Researcher: The target is a DUF1330 domain-containing protein from Gammaproteobacteria: MRFEMLVGLNLSNESLYTAYREAMAPLLTAHEGGFGCDFKVSEVLKAPADTGDATSINRVFTIYFASEQQKDAFFNHEAYQAIKAEYFEKSVNSTTIIASYFNTN

The starting binder is a nanobody, numbered sequentially rather than by an antibody scheme: EVQLVESGGGLVQAGGSLRLFCAASGFTDSNYITAWLRQAPGKRREWVALILEDGRTFYADSVKDRFTISRDNAKNTVSLQMNSLKPEDTAIYFCARTEDGDTSLWGQGTQVTVSS

Predicted structure:
């Protein structure tokens, strides 16, 4: 059973976000994680009233880990923190966790 | 066409040294993110070292202070200097670069065998 998150982003710099994905992916793989679905959003048609930043989502994807413990280990890793500061924080205006769940796959 | 090729592996006595090379072709950038990973028989793939575009480096605890990742832009290569080798360093070593965010390019690997 793996831990998955459905995530929406408001990207401000697509090139820099691509560099983020390139930098973090080997570390993600070493933590038994990966990406599932990955979509560019052409238009947000409806969003719940209390999700302010959700109306500006332009990227949606799933990210998974073998366990929630592996997810926590990955996001707390010092190499990830450096990658986040250099690439993610400079390319992403907001992050929305749309759903988190356990998957049997 | 983008390709990664690992080389420099071999058989070495414990306490010895080896230098691995990762040659990249088809890339136009001089500063690219490269990782080294390794896989021992019957074990999961293990992250070893990372060099970022700006040259910052990070290492797994098991290899810290013994291994050094470096980049030679003139030769379009990344290398892994491995010192004070131990039998538990025996593995196939892979270099990796991710394209398009979630696609990793891997070489075929180079075998490192450390005898006791």
């Amino acid at each position: 059973m793996r831990f998955e998150m459905l995530v929406g982003l408001n990207l401000s710099n697509e090139s820099l976000y691509t560099a983020y994905r390139e930098a973090m992916a080997p570390l993600l793989t070493a933590h038994e994680g990966g990406f599932g679905c990955d979509f560019k959003v052409s238009e947000v048609l409806k969003a719940p009233a209390d999700t302010g930043d959700a109306t500006s989502i332009n990227r949606v994807f799933t990210i998974y880990f073998a366990s929630e413990q592996q997810k926590d280990a990955f996001f707390n890793h010092e190499a990830y923190q450096a990658i986040k500061a250099e690439y993610f924080e400079k390319s992403v205006n907001s992050t929305t966790i749309i759903a988190s769940y356990f998957n049997t796959n | 066409e983008v390709q990664l090729v690992e080389s420099g592996g071999g058989l070495v006595q414990a306490g010895g040294s080896l230098r691995l090379f990762c040659a990249a072709s088809g890339f136009t950038d001089s500063n690219y993110i490269t990782a080294w990973l390794r896989q021992a028989p019957g074990k999961r793939r293990e992250w070893v070292a990372l060099i970022l575009e700006d040259g910052r480096t990070f290492y797994a605890d098991s290899v810290k202070d013994r291994f050094t990742i470096s980049r030679d832009n003139a030769k379009n290569t990344v290398s892994l200097q491995m010192n004070s080798l131990k039998p538990e360093d025996t593995a196939i070593y892979f270099c990796a670069r991710t394209e398009d965010g979630d696609t990793s390019l891997w070489g075929q690997g180079t075998q490192v065998t450390v005898s006791s």

Modeller: Every structure and binding outcome here is computed, not measured.

Researcher: True or false: changing the binder's Asp54 to His, in CDR2, strengthens predicted binding.

Modeller: True, predicted binding improves, and this mutant becomes the current lead. Asp54 sits near the target's Glu86, acid against acid, whereas His only grazes Glu86 and Tyr87. Relief of that repulsion probably helps. The binder's Asp102 also gains a salt bridge to target Arg21.

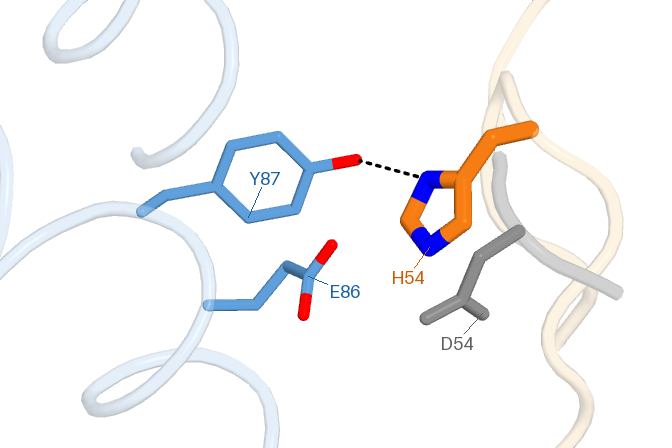
Asp54 to His, with the old side chain gray, the new one orange, and target Glu86 and Tyr87 blue. In every panel, a dashed line is a polar contact in that particular model; only those that persist from model to model count as bonds in the text.

Researcher: Up, down or flat: how does Ile33 to Arg, in CDR1, affect binding?

Modeller: Flat, by prediction, so Ile stays. Arg keeps the packing on target Glu22 and Ala23, reaches Ala19 and forms a salt bridge with Glu22. The cost of ordering a long, charged side chain may cancel those gains.

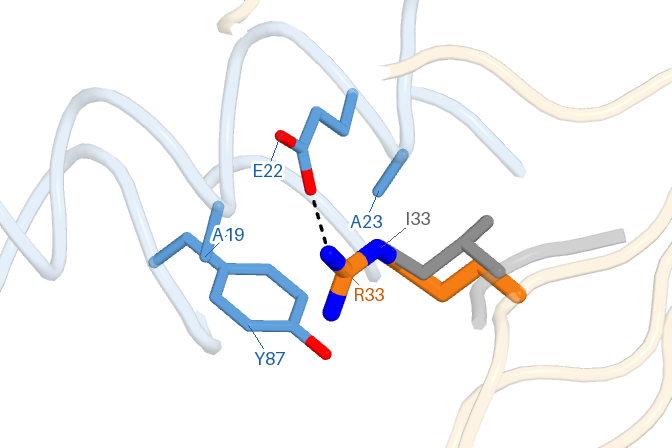
Ile33 to Arg, with target Ala19, Glu22, Ala23 and Tyr87.

Researcher: Is it correct that Ser104 to Trp, in CDR3, outperforms the current lead?

Modeller: Incorrect; it is predicted to do far worse. Ser lies lightly against target Ala25, Pro26 and Thr29. The mutant cannot be placed reliably, so I can only infer that an indole is too large beside this helix.

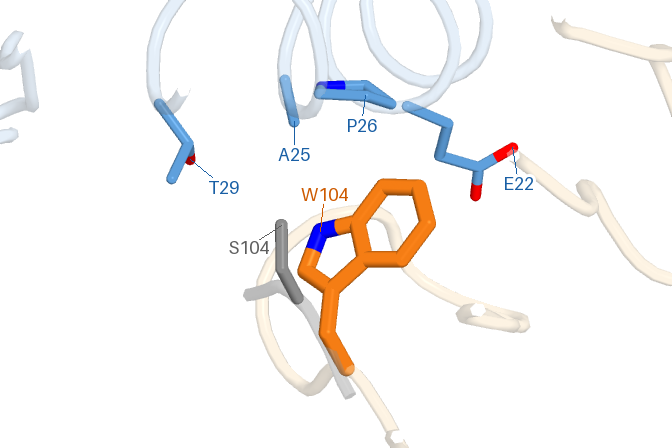
Ser104 to Trp, with target Glu22, Ala25, Pro26 and Thr29.

Researcher: True or false: combining Ile33 to Thr, Leu52 to Met, His54 to Asn and Thr98 to Gly strengthens binding.

Modeller: True, predicted binding improves greatly, and all four edits enter the current lead. In CDR2, Met52 packs against target Ala82, Ile83 and Glu86, where Leu made only glancing contact. In CDR3, Gly98 gives up Thr's packing on target Glu22 and hydrogen bonds to it backbone to backbone. Thr33 keeps target Ala23 but loses Glu22, and Asn54 remains marginal. Met's reach and Gly's close approach are plausible contributors, but no edit is isolated.

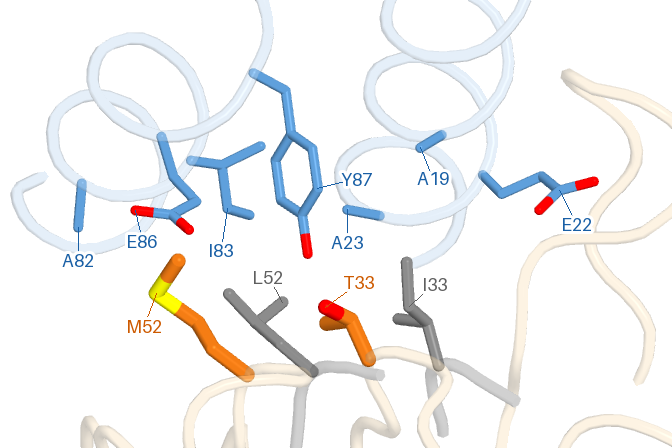
Leu52 to Met and Ile33 to Thr, with target Glu22, Ala23, Ala82, Ile83 and Glu86.

Researcher: Up, down or flat for Leu50 to Ile, Glu53 to Tyr, Asn54 to Tyr and Thr103 to Ser?

Modeller: Sharply down in the prediction. Tyr53 keeps Glu's hydrogen bond to target Tyr87 and adds packing, while Tyr54 settles on target Glu86. Positions 50 and 103 stay peripheral. However, the binder's Met52 loses target Ala82 and Glu86, so the new rings may displace a better contact.

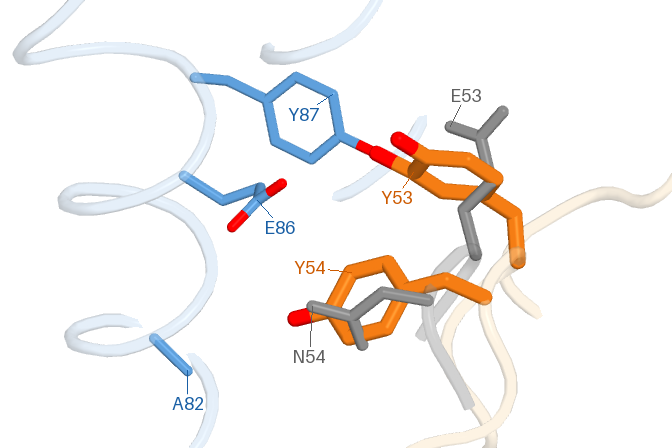
Glu53 to Tyr and Asn54 to Tyr, with target Ala82, Glu86 and Tyr87.

Researcher: Does Tyr32 to Phe with Phe58 to Ile outperform the current lead?

Modeller: No, it is predicted to underperform. Phe58, in CDR2, covers target Glu78, Ala79 and Ala82, while Ile reaches only Ala82. Phe32 also loses Tyr's packing on target Glu22. Either loss could matter.

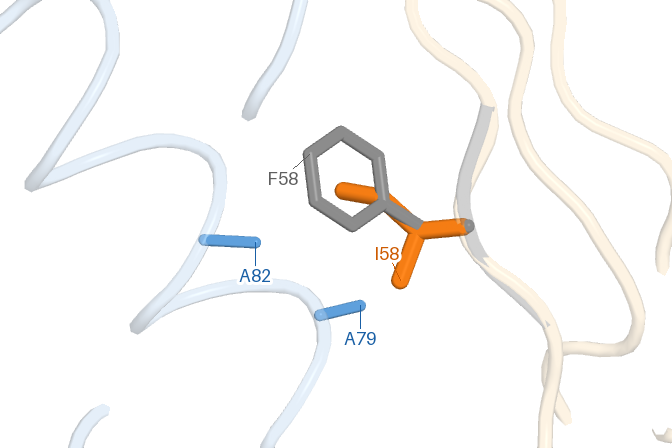
Phe58 to Ile, with the old binder laid onto the new pose beside target Ala79 and Ala82.

Researcher: True or false: Thr33 to Val, Phe58 to Met, Glu99 to Asn and Gly101 to Gln together strengthen binding.

Modeller: False; modelled binding gets much weaker. Met58 loses target Ala82, and Gln101 loses Gly's backbone hydrogen bond to target Glu22. Contacts at 33 and 99 are unchanged, which makes 58 and 101 the likelier causes.

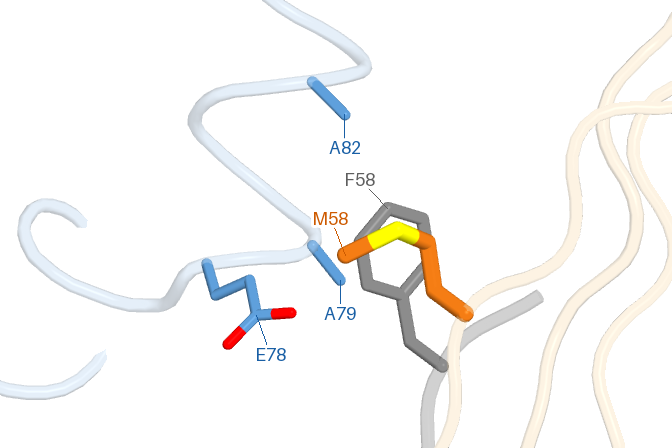
Phe58 to Met, with target Glu78, Ala79 and Ala82.

Researcher: Which way does binding move with Phe58 to Pro and Ala96 to Ser?

Modeller: Far down, as computed. Ser96 makes firmer contact with target Pro26, but Pro58 retains only target Ala82. The binder's Trp47 also slips off target Leu27, and the salt bridge to target Arg21 disappears. Proline may both remove a useful flat surface and distort the backbone.

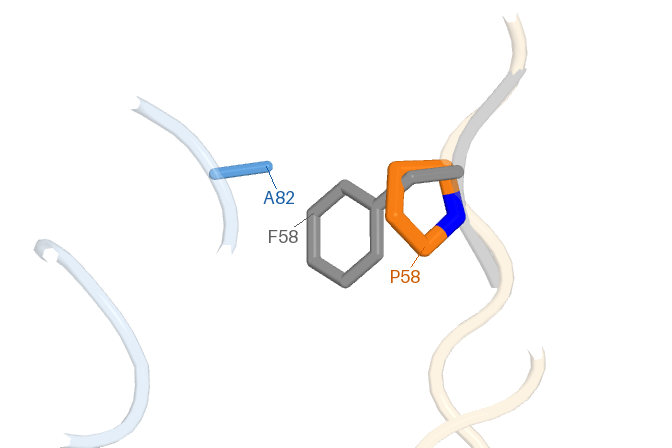
Phe58 to Pro, with the old binder laid onto the new pose beside target Ala82.

Researcher: Is it correct that Thr33 to Val, Arg56 to Met, Gly98 to Trp and Gly101 to Arg beat the current lead?

Modeller: Incorrect; the prediction is far worse, with no dependable pose to inspect. Both glycines hydrogen bond to the backbone of target Glu22 in the current lead, and such large replacements may prevent that approach.

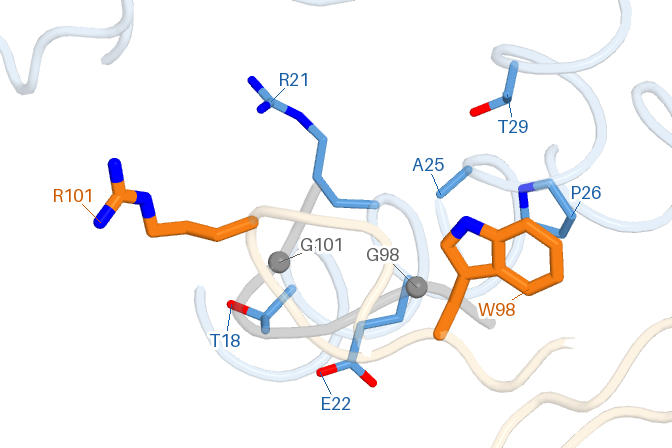
Gly98 to Trp and Gly101 to Arg, with target Arg21, Glu22, Ala25 and Pro26.

Researcher: True or false: Tyr32 to Leu with Gly98 to Ala strengthens binding.

Modeller: False; predicted binding is essentially unchanged, and neither edit is kept. Leu32 loosens its contact with target Glu22, while Ala98 packs on that residue in place of Gly's hydrogen bond. Position 98 seems to have room for a methyl group.

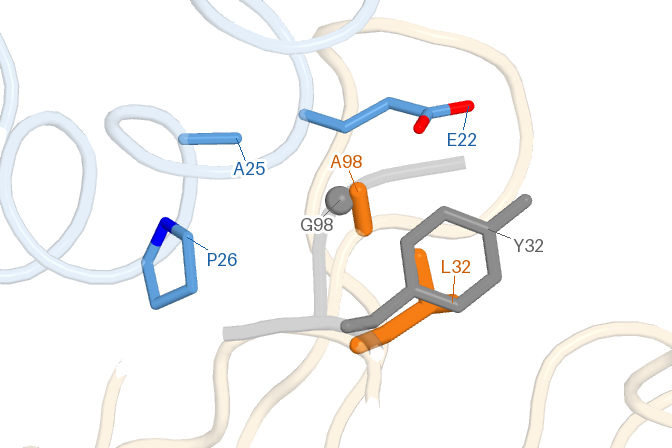
Gly98 to Ala and Tyr32 to Leu, with target Glu22, Ala25 and Pro26.

Researcher: Up, down or flat for Asp100 to Ala and Asp102 to Gly, both in CDR3?

Modeller: Up, by prediction, and this mutant becomes the current lead. Asp102 has a salt bridge to target Arg21 and packs on Phe35, but it also lies near the target's Asp38. Asp100 brushes target Glu22. Their replacements touch only lightly, and the binder's Gly101 gains a backbone hydrogen bond to Arg21. Removing negative charge near target acids may be worth more than the salt bridge.

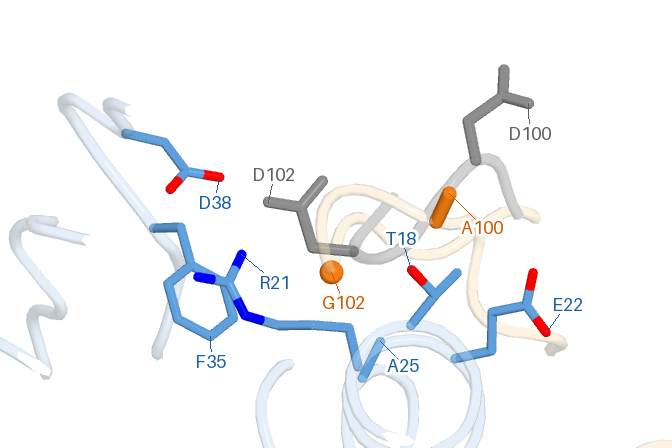
Asp102 to Gly and Asp100 to Ala, with target Arg21, Glu22, Phe35 and Asp38.

Researcher: Does Glu53 to Gly outperform the current lead?

Modeller: No, predicted performance is on par, so Glu stays. Its hydrogen bond to target Tyr87 is lost in the mutant, which suggests that bond adds little overall.

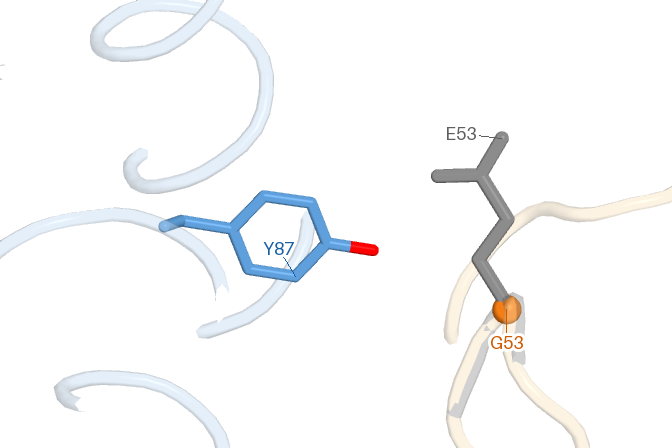
Glu53 to Gly, with target Tyr87.

Researcher: True or false: Glu99 to Leu strengthens binding.

Modeller: False; computed binding hardly moves, and the edit is dropped. Either side chain only skims target Arg21 and Glu22. Removing an acid from CDR3 apparently does not help at every position.

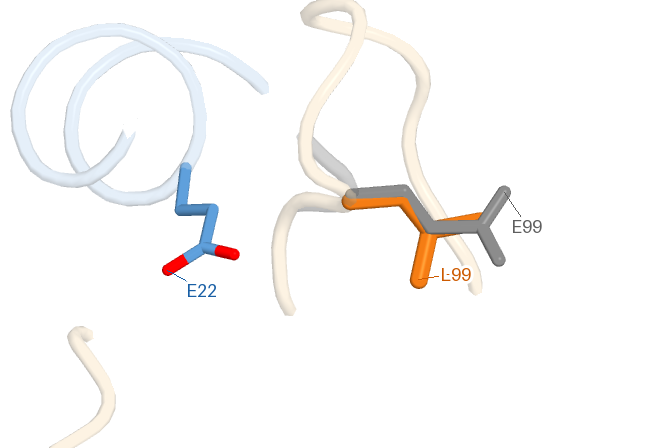
Glu99 to Leu, with target Glu22.

Researcher: Up, down or flat for Phe58 to Tyr, Ala96 to Thr, Gly101 to Ser and Gly102 to Ser?

Modeller: Steeply down in the prediction. Tyr58 keeps Phe's contacts, Thr96 packs on target Pro26, and Ser102 hydrogen bonds to target Arg21 and meets Phe35. Against that, position 101 loses its bond to Arg21 and the binder's Met52 loses target Ala82. These mixed changes do not explain so large a drop.

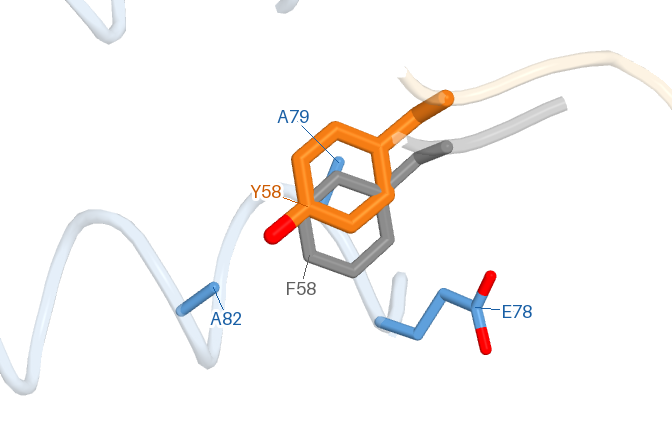
Phe58 to Tyr, with target Glu78, Ala79 and Ala82.

Researcher: Is it correct that Asn54 to Phe, Phe58 to Asn, Gly101 to Asn and Gly102 to Tyr outperform the current lead?

Modeller: Incorrect; this mutant is predicted to fall far behind. Asn58 loses target Glu78 and Ala79, Asn101 loses target Arg21, and Phe54 stays marginal. Tyr102 gains packing on Arg21 and a hydrogen bond to target Arg59, apparently without compensating. The missing ring at 58 is one plausible cause.

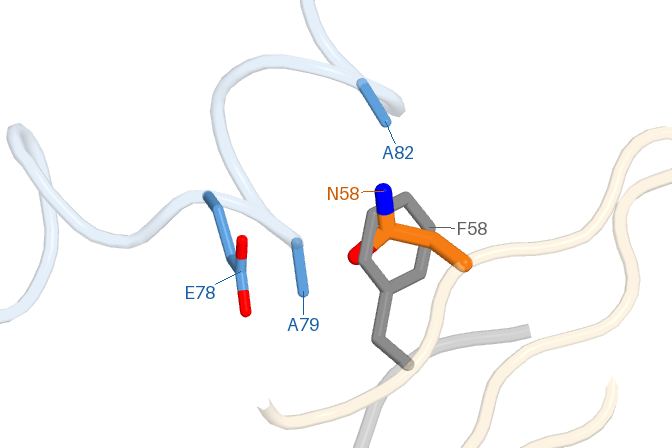
Phe58 to Asn, with target Glu78, Ala79 and Ala82.

Researcher: True or false: Gly101 to Asn alone strengthens binding.

Modeller: False; predicted binding is about the same, and Gly stays. Asn preserves the backbone hydrogen bond to target Arg21. Glycine therefore seems dispensable here, and this edit alone cannot account for the previous loss.

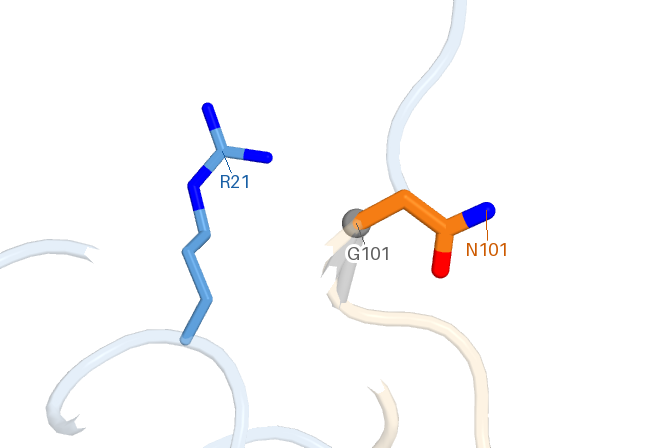
Gly101 to Asn, with target Arg21.

Researcher: Up, down or flat for Thr33 to Leu?

Modeller: Down, as modelled. Thr rests on target Ala23 alone, while Leu also reaches Pro26 and Ile83. The extra contacts bring no benefit, perhaps because Leu crowds the space between the target's helices.

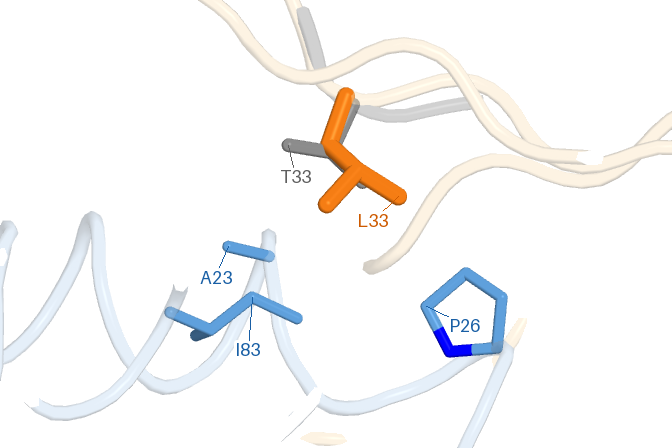
Thr33 to Leu, with target Ala23, Pro26 and Ile83.

Researcher: Does Asn31 to Gly, in CDR1, outperform the current lead?

Modeller: No, the two are predicted to be on par, and Asn stays. Neither residue makes lasting contact with the target.

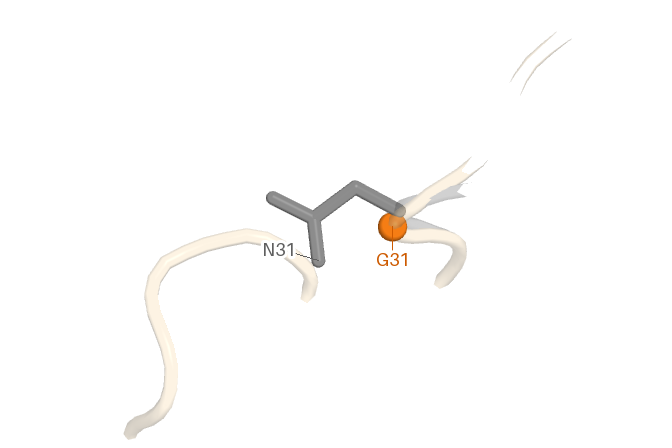
Asn31 to Gly, with no target residue close enough to be drawn.

Researcher: Which design is best overall?

Modeller: The one carrying Ile33 to Thr, Leu52 to Met, Asp54 to Asn, Thr98 to Gly, Asp100 to Ala and Asp102 to Gly. Its interface is confidently modelled, and it is predicted to bind far better than the start: EVQLVESGGGLVQAGGSLRLFCAASGFTDSNYTTAWLRQAPGKRREWVALIMENGRTFYADSVKDRFTISRDNAKNTVSLQMNSLKPEDTAIYFCARGEAGGTSLWGQGTQVTVSS

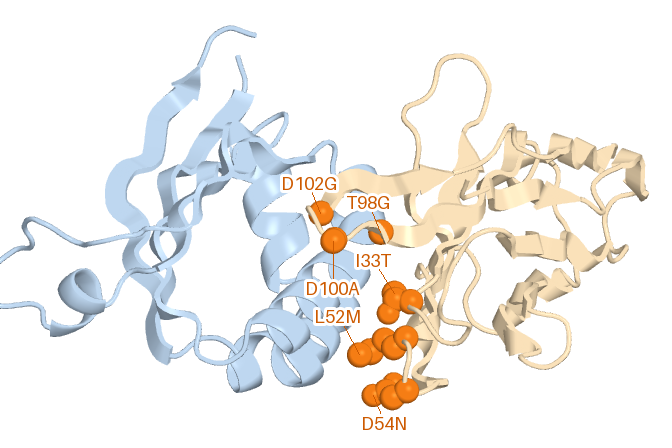
The final complex, with the target pale blue, the binder pale orange and side chains that differ from the start as orange spheres.

Researcher: What does this target want from a binder?

Modeller: The predictions favor hydrophobic packing on the target helix spanning Glu78 to Tyr87, supplied by the binder's Met52 and Phe58. Every mutant replacing Phe58 does worse, though each also carries other edits. Along the target's Arg21 to Thr29, they favor compact binder residues: Thr at 33, Gly or Ala at 98, Ala100 with Gly102, a backbone hydrogen bond from 101, and Ser104 bonding to target Ala25 and Thr29. The unedited framework contributes too, with Arg44 in a salt bridge to target Glu32, Trp47 on target Leu27 and His77, and Trp106 on target Thr29.

They disfavor Asp at 54, the Asp pair at 100 and 102, Leu at 33 and Trp at 104. Overall, they reward a close fit free of like-charge neighbors more than extra contacts.